Student: The target is BRISC and BRCA1-A complex member 2: LCVCVREQVQYITQGYQKRREYIAAFLSHFGESIAEYDAEGFTKISLLLEGLEFFFMVHIVELPLYFPRDQPTFTFQSVYQYGSTGQPFVQVQKSYPYSPRWDGNEMAKRARVYFEEFSPQFREAAVANGKP

The starting nanobody, numbered sequentially, is: QVQLVETGGGLVQPGGSLRLSCAASGFLSDSIVAGWARQVPGKGLEWVSYILGSGRTRYQDSVKGRFTISRDNAKSTVYLQMNSLKPEDTAVYYCATINLGTSSGLARTSWGQGTQVTVSS

Computed backbone of the complex, before any changes:
């Protein structure tokens, strides 16, 4: 019982450190694109991806409690299109190339590659299914 | 909720100038983006120029050198100075701001009602 509680505290503490590492890497790799991040719990970071074509923001909506074992959720949001209820058009991505063994810098580099590869698909979906 | 009101549109000859103003009901310094988009006939909505929260400005390639965006945070106003206007600049110009929601983290875009700019000989 005492061992289980100590292990839970260690795991939560390690999760906090890994989340902080992840966000620090994103700040370094994305620089000007950073719009906001959670500076207390390091649970979220928001990017404004610049382009004359659109299509921004990628929210790193939540870094989960058991990060890096559990992967972050990426939310892509349109600034041009809306859903049927008037909310911004979004797509949530929970399945993308990810390893819990990557350090923060590798995770940021891999995320950049994924954002670049996914953005055209997101744009097509927003134009086809969103309302301007 | 930020309310935005554009002024300054109108009819102008090619080569002319217009200055658009956008009065905001909230603090522009809290916005991660403030700027101008336009609806060109037969095309979708496109960003023309904007100011990031850092103060850095960006311009669509087709307007670089001709348009200048500026912001007066004390007056909660964004300006777009449009010089050397061309017929292809004809559009409804919308002021827009992007703010982050405190709980959801999703961005919220506020749009003005638009002001018509027509460049015609």
């Amino acid at each position: 019982l005492c061992v289980c509680v100590r292990e839970q505290v260690q795991y939560i503490t390690q999760g906090y450190q890994k989340r902080r590492e992840y966000i620090a890497a994103f700040l370094s790799h994305f620089g000007e694109s950073i719009a906001e991040y959670d500076a207390e719990g390091f649970t979220k970071i928001s990017l404004l991806l610049e382009g004359l074509e659109f299509f921004f923001m990628v929210h790193i909506v939540e870094l989960p409690l058991y990060f890096p074992r559990d992967q972050p959720t990426f939310t892509f949001q349109s600034v041009y299109q809306y859903g049927s209820t008037g909310q911004p058009f979004v797509q949530v991505q929970k399945s993308y190339p990810y390893s819990p063994r990557w350090d923060g810098n590798e995770m940021a580099k891999r995320a950049r590659v994924y954002f670049e590869e996914f953005s055209p698909q997101f744009r097509e979906a927003a134009v086809a299914n969103g309302k301007p | 909720q930020v309310q935005l009101v554009e002024t300054g549109g109108g009819l102008v000859q090619p080569g002319g100038s217009l200055r658009l103003s956008c009065a905001a009901s909230g603090f522009l310094s809290d916005s991660i983006v403030a700027g101008w988009a336009r609806q060109v006939p037969g095309k979708g909505l496109e960003w023309v120029s904007y100011i990031l929260g850092s103060g850095r400005t960006r311009y669509q390639d087709s307007v670089k050198g001709r348009f200048t965006i500026s912001r007066d945070n004390a007056k909660s106003t964004v300006y777009l100075q449009m010089n050397s206007l061309k017929p292809e600049d004809t559009a409804v110009y919308y002021c827009a701001t992007i703010n982050l929601g405190t709980s959801s983290g999703l961005a919220r875009t506020s749009w003005g009602q638009g002001t018509q700019v027509t460049v015609s000989s």

Tutor: Every structure and binding effect here is inferred by computation, not observed.

Student: How does a variant with S103E and L106E, both in CDR3, bind compared with the starting design?

Tutor: It is predicted to bind far more weakly. S103 has no stable contact, and L106 only grazes target H59, T75, Q77 and V90. With two glutamates, no reliable pose emerges, so neither can be blamed alone. The starting design remains the parent.

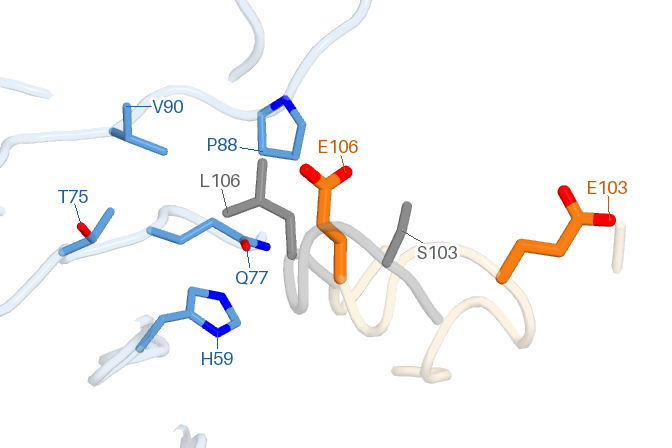
S103E and L106E with target H59, T75, Q77, P88 and V90, showing old side chains in gray, new in orange and the target in blue. Here and below, any dashes link polar atoms that lie close in one sampled model; a bond that most other predictions lack is treated as absent in the text.

Student: Do L52F in CDR2 and N99D in CDR3 strengthen the hold?

Tutor: Yes, predicted binding strengthens, and both carry forward. L52 only brushes target L48, whereas the larger F52 packs against A35 and L48. Position 99 makes no steady contact either way. The pose shifts: binder W47 reaches target F56, I98 reaches L48, and G105 forms a backbone hydrogen bond to K44, while I32 leaves M57. Better hydrophobic packing is plausible, though the substitutions aren't separated.

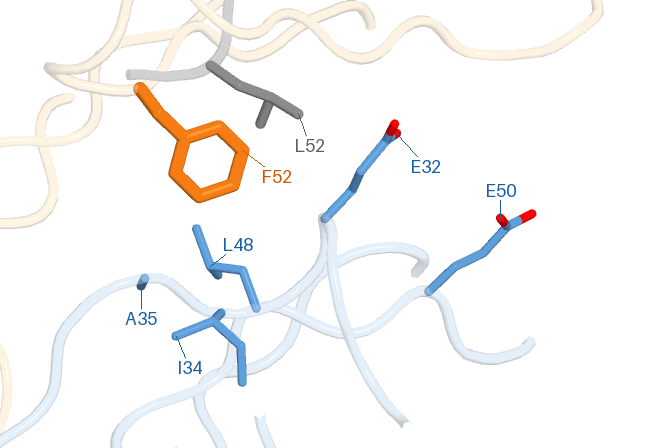
L52F with target A35 and L48.

Student: Is R56L in CDR2, with L106I, an improvement?

Tutor: No, a large predicted regression. In the parent, R56 lies against target E32 and hydrogen-bonds to the I34 backbone, while L106 packs on target P88 and V90. Leucine cannot make that side-chain bond, and isoleucine branches closer to the backbone. Either might matter, but the variant has no dependable pose to inspect.

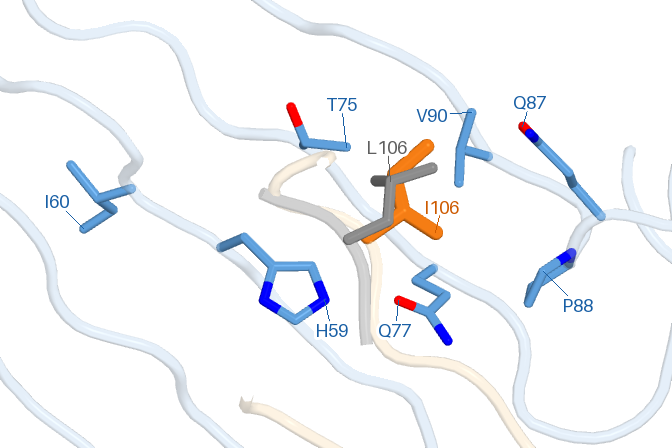
L106I with target Q77, P88 and V90.

Student: How does L106G alone compare with the parent?

Tutor: It is expected to bind much more weakly, with no convincing pose. Glycine removes the side chain resting on target P88 and V90 and makes the loop more flexible. That suggests the leucine helps anchor CDR3.

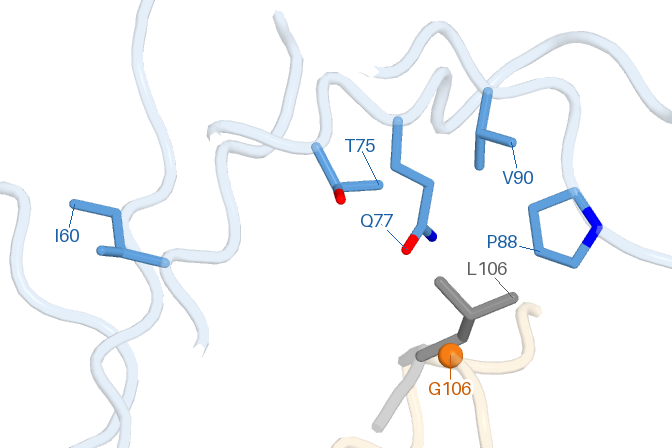
L106G with target P88 and V90.

Student: Does R56Y with L106I tighten binding?

Tutor: No, modelled binding gets far weaker, again without a trustworthy pose. Tyrosine can donate a hydrogen bond, but lacks arginine's charge and flexibility beside target E32 and I34. Since L106I is present again, its share of the loss stays unknown.

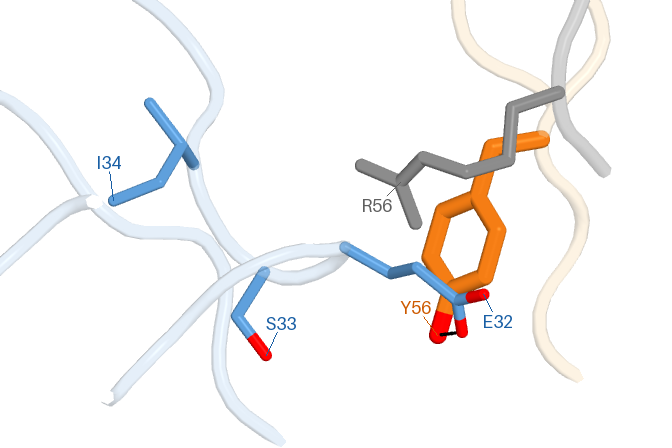
R56Y with target E32, S33 and I34.

Student: Does Y50D in CDR2 represent an improvement?

Tutor: Yes, a predicted improvement, and it joins the parent. Y50 packs against target F56, which the smaller aspartate hardly reaches, while binder R58 gains a hydrogen bond to the backbone of target L48. Removing the ring may let R58 settle, though the contacts don't fully explain the gain.

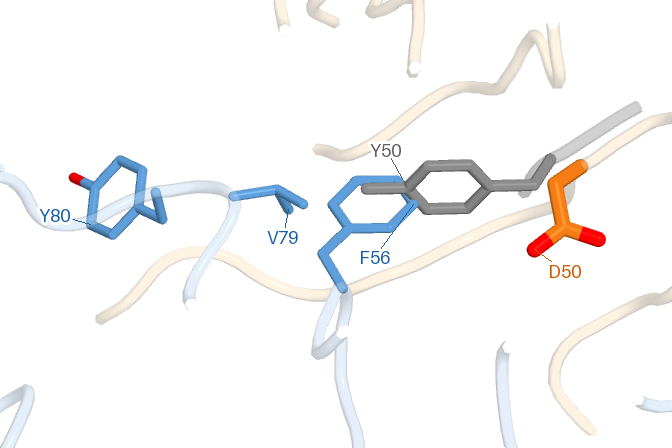
Y50D with target F56, V79 and Y80.

Student: How does R56Y with L106N bind against this parent?

Tutor: Far more weakly, by prediction. Y56 still rests on target E32 but loses arginine's salt bridge and hydrogen bond to that residue's backbone. L106 packs on target Q77, P88 and V90, whereas polar N106 only skims I60, Q77 and V90. The pose moves, separating binder G105 from target K44, and T109 from V79 and Y82. Both loops lose contacts, so either substitution could be responsible.

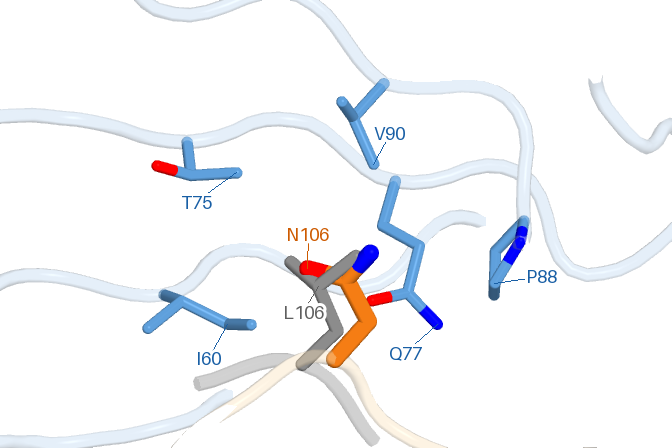
L106N with target I60, Q77, P88 and V90.

Student: Do F52L and R56Y strengthen the grip?

Tutor: No, computed binding drops sharply. L52 keeps target A35 but loses L48, as does binder V33 in CDR1. Y56 again gives up the polar bonds to target E32. This large loss comes with L106 intact, so CDR2 appears to matter in its own right.

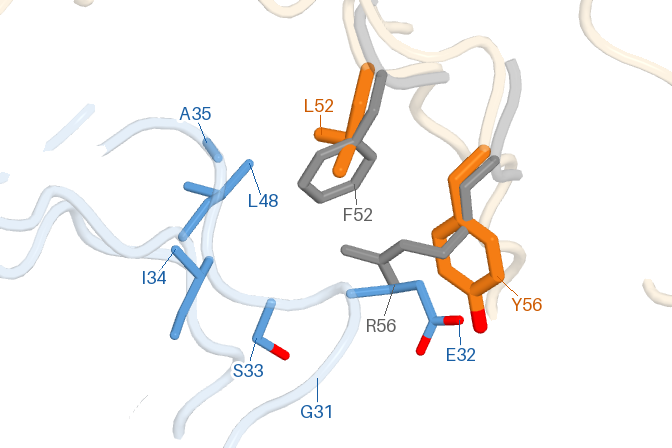
F52L and R56Y with target E32, A35 and L48.

Student: Is F52L with T109I, in CDR3, an improvement?

Tutor: No, a predicted regression. L52 leaves target L48 and only grazes I34 and A35. Like threonine, I109 packs on target V79, but without a hydroxyl it bonds to Y82 through its backbone. In the shifted pose, binder I98 gains target M57, but V33 loses L48, W47 loses F56, and R56 loses its E32 salt bridge. The drop is smaller than with F52L and R56Y, hinting that R56Y is costly.

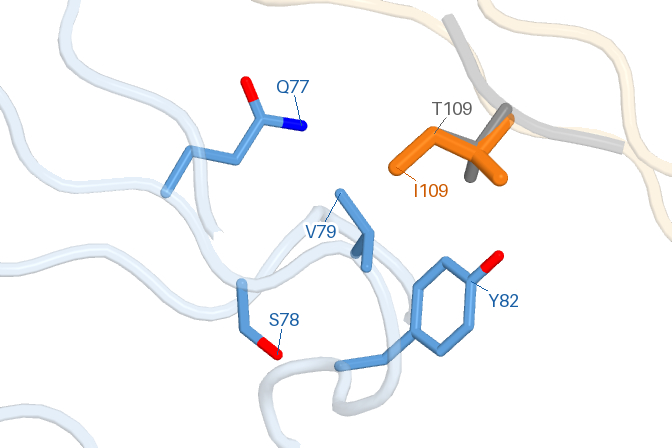
T109I with target V79 and Y82.

Student: How does the variant with L100P and T109I, both in CDR3, compare?

Tutor: It is modelled to bind more weakly. L100 packs on target A35, E36 and V58. Proline keeps the first two and adds a backbone hydrogen bond to K44, while I109 keeps target V79 but loses the Y82 bond. The pose shifts, bringing new CDR3 contacts with target E36 and M57, yet binder V33, W47 and R56 suffer the same losses as in the previous step. The gains apparently don't compensate.

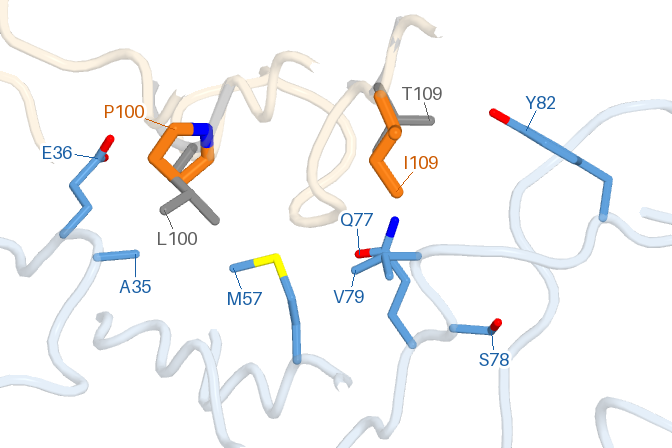
L100P and T109I with target A35, E36, V79 and Y82.

Student: Do R56S and L106Y make the binder hold on more firmly?

Tutor: No, predicted binding becomes far weaker. The short serine has no lasting contact where arginine engages target E32. Y106 still covers target P88 and V90 but loses Q77, and neighboring binder G105 loses its bond to target K44. The ring may fit poorly, though the loss of arginine could also explain the result.

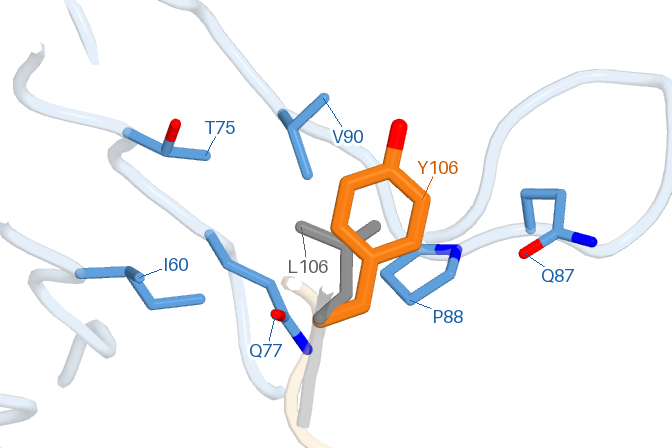
L106Y with target Q77, P88 and V90.

Student: Is F52L with R58K, both in CDR2, an improvement?

Tutor: No, the prediction is a regression. R58 packs on target L48 and E50 and hydrogen-bonds to the L48 backbone, whereas K58 lies against E32 instead. L52 also loses L48. The pose changes, with framework G44 and W47 reaching target E53 and L48, but binder V33 leaves L48, W47 leaves F56, and R56's salt bridge breaks. The original arrangement around target L48 seems preferable.

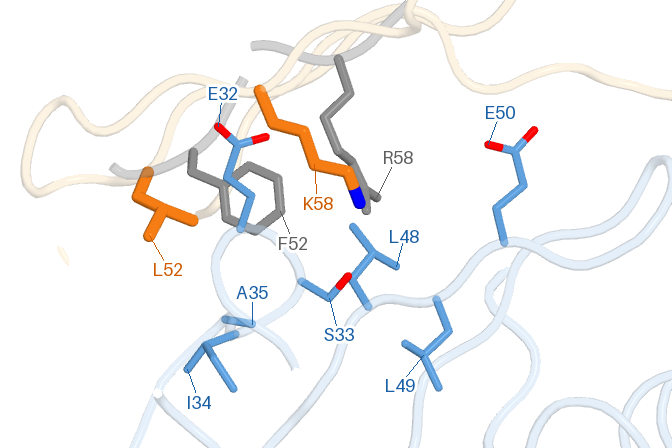
R58K and F52L with target E32, A35, L48 and E50.

Student: How does a variant with G105R and A107Y in CDR3 bind?

Tutor: It is predicted to bind more tightly, and becomes the parent. Both positions keep their backbone hydrogen bonds, to target K44 and Q77 respectively. R105 adds a salt bridge to target E62 and a hydrogen bond to T75, packing on both. Y107 hydrogen-bonds to target E36 and S46 and packs against them, V58 and I60. The larger side chains seem to fill unused surface with matching chemistry, though they share the credit. Meanwhile, binder F52 loses target A35, and R56 trades its E32 salt bridge for a bond to the I34 backbone.

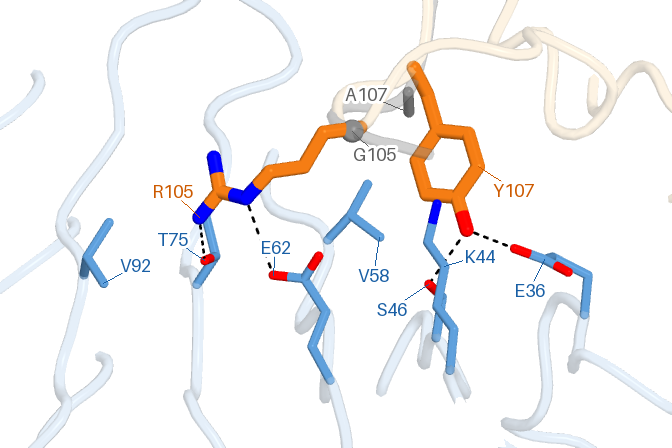
G105R and A107Y with target E36, S46, V58, E62 and T75.

Student: Does R58K alone strengthen binding?

Tutor: No, it is expected to weaken it. Lysine keeps the hydrogen bond to the backbone of target L48 and gains a salt bridge to E50, but loses arginine's packing on L48. Binder D50 now sits near the like-charged target E50, and R105 stops packing on T75. Arginine's broad, flat tip may matter more here than charge alone.

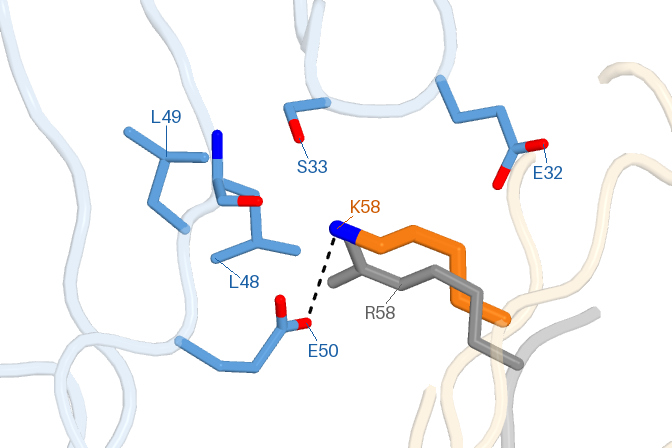
R58K with target L48 and E50.

Student: Do F52L and R105N represent an improvement?

Tutor: No, a large computed regression. L52 loses target L48, as does binder I98. The short, neutral N105 only brushes target I60 and E62, giving up arginine's salt bridge to E62 and hydrogen bonds to K44 and T75. Both sites probably contribute, and the parent stays.

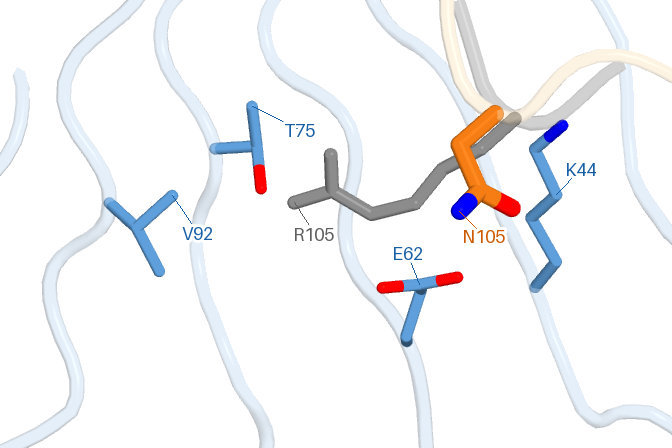
R105N with target K44, E62 and T75.

Student: Which design is best overall?

Tutor: The one carrying Y50D, L52F, N99D, G105R and A107Y. It is predicted to bind far better than the start, with a confidently modelled interface: QVQLVETGGGLVQPGGSLRLSCAASGFLSDSIVAGWARQVPGKGLEWVSDIFGSGRTRYQDSVKGRFTISRDNAKSTVYLQMNSLKPEDTAVYYCATIDLGTSSRLYRTSWGQGTQVTVSS

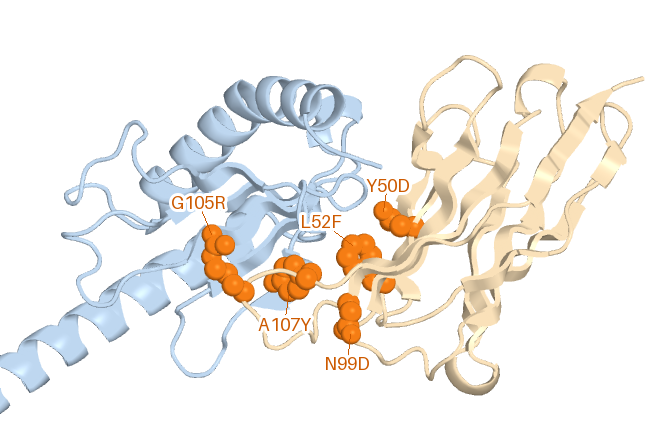
The final complex, with the target pale blue, the binder pale orange and side chains that differ from the start as orange spheres.

Student: What does this target want from a binder?

Tutor: The predictions favor hydrophobic cover over target L48, from binder V33, F52 and I98, with arginines at 56 and 58 bonding to the target's backbone. In CDR3, they favor leucine at 106 against target P88 and V90, flanked by a long, positive side chain at 105 for E62 and a hydrogen-bonding aromatic at 107 for E36 and S46. Binder L100 covers target A35, while T109 and framework L45, W47 and W111 hold the patch formed by target F56, V79, Y80 and Y82. Aspartate is preferred to tyrosine at binder position 50, and the value of D99 is unresolved.

The clearest things to avoid are glycine at 106 and lysine at 58. Other replacements of L106, and those of F52, R56, L100, R105 and T109, fare worse too, but only in pairs, so their individual costs remain uncertain.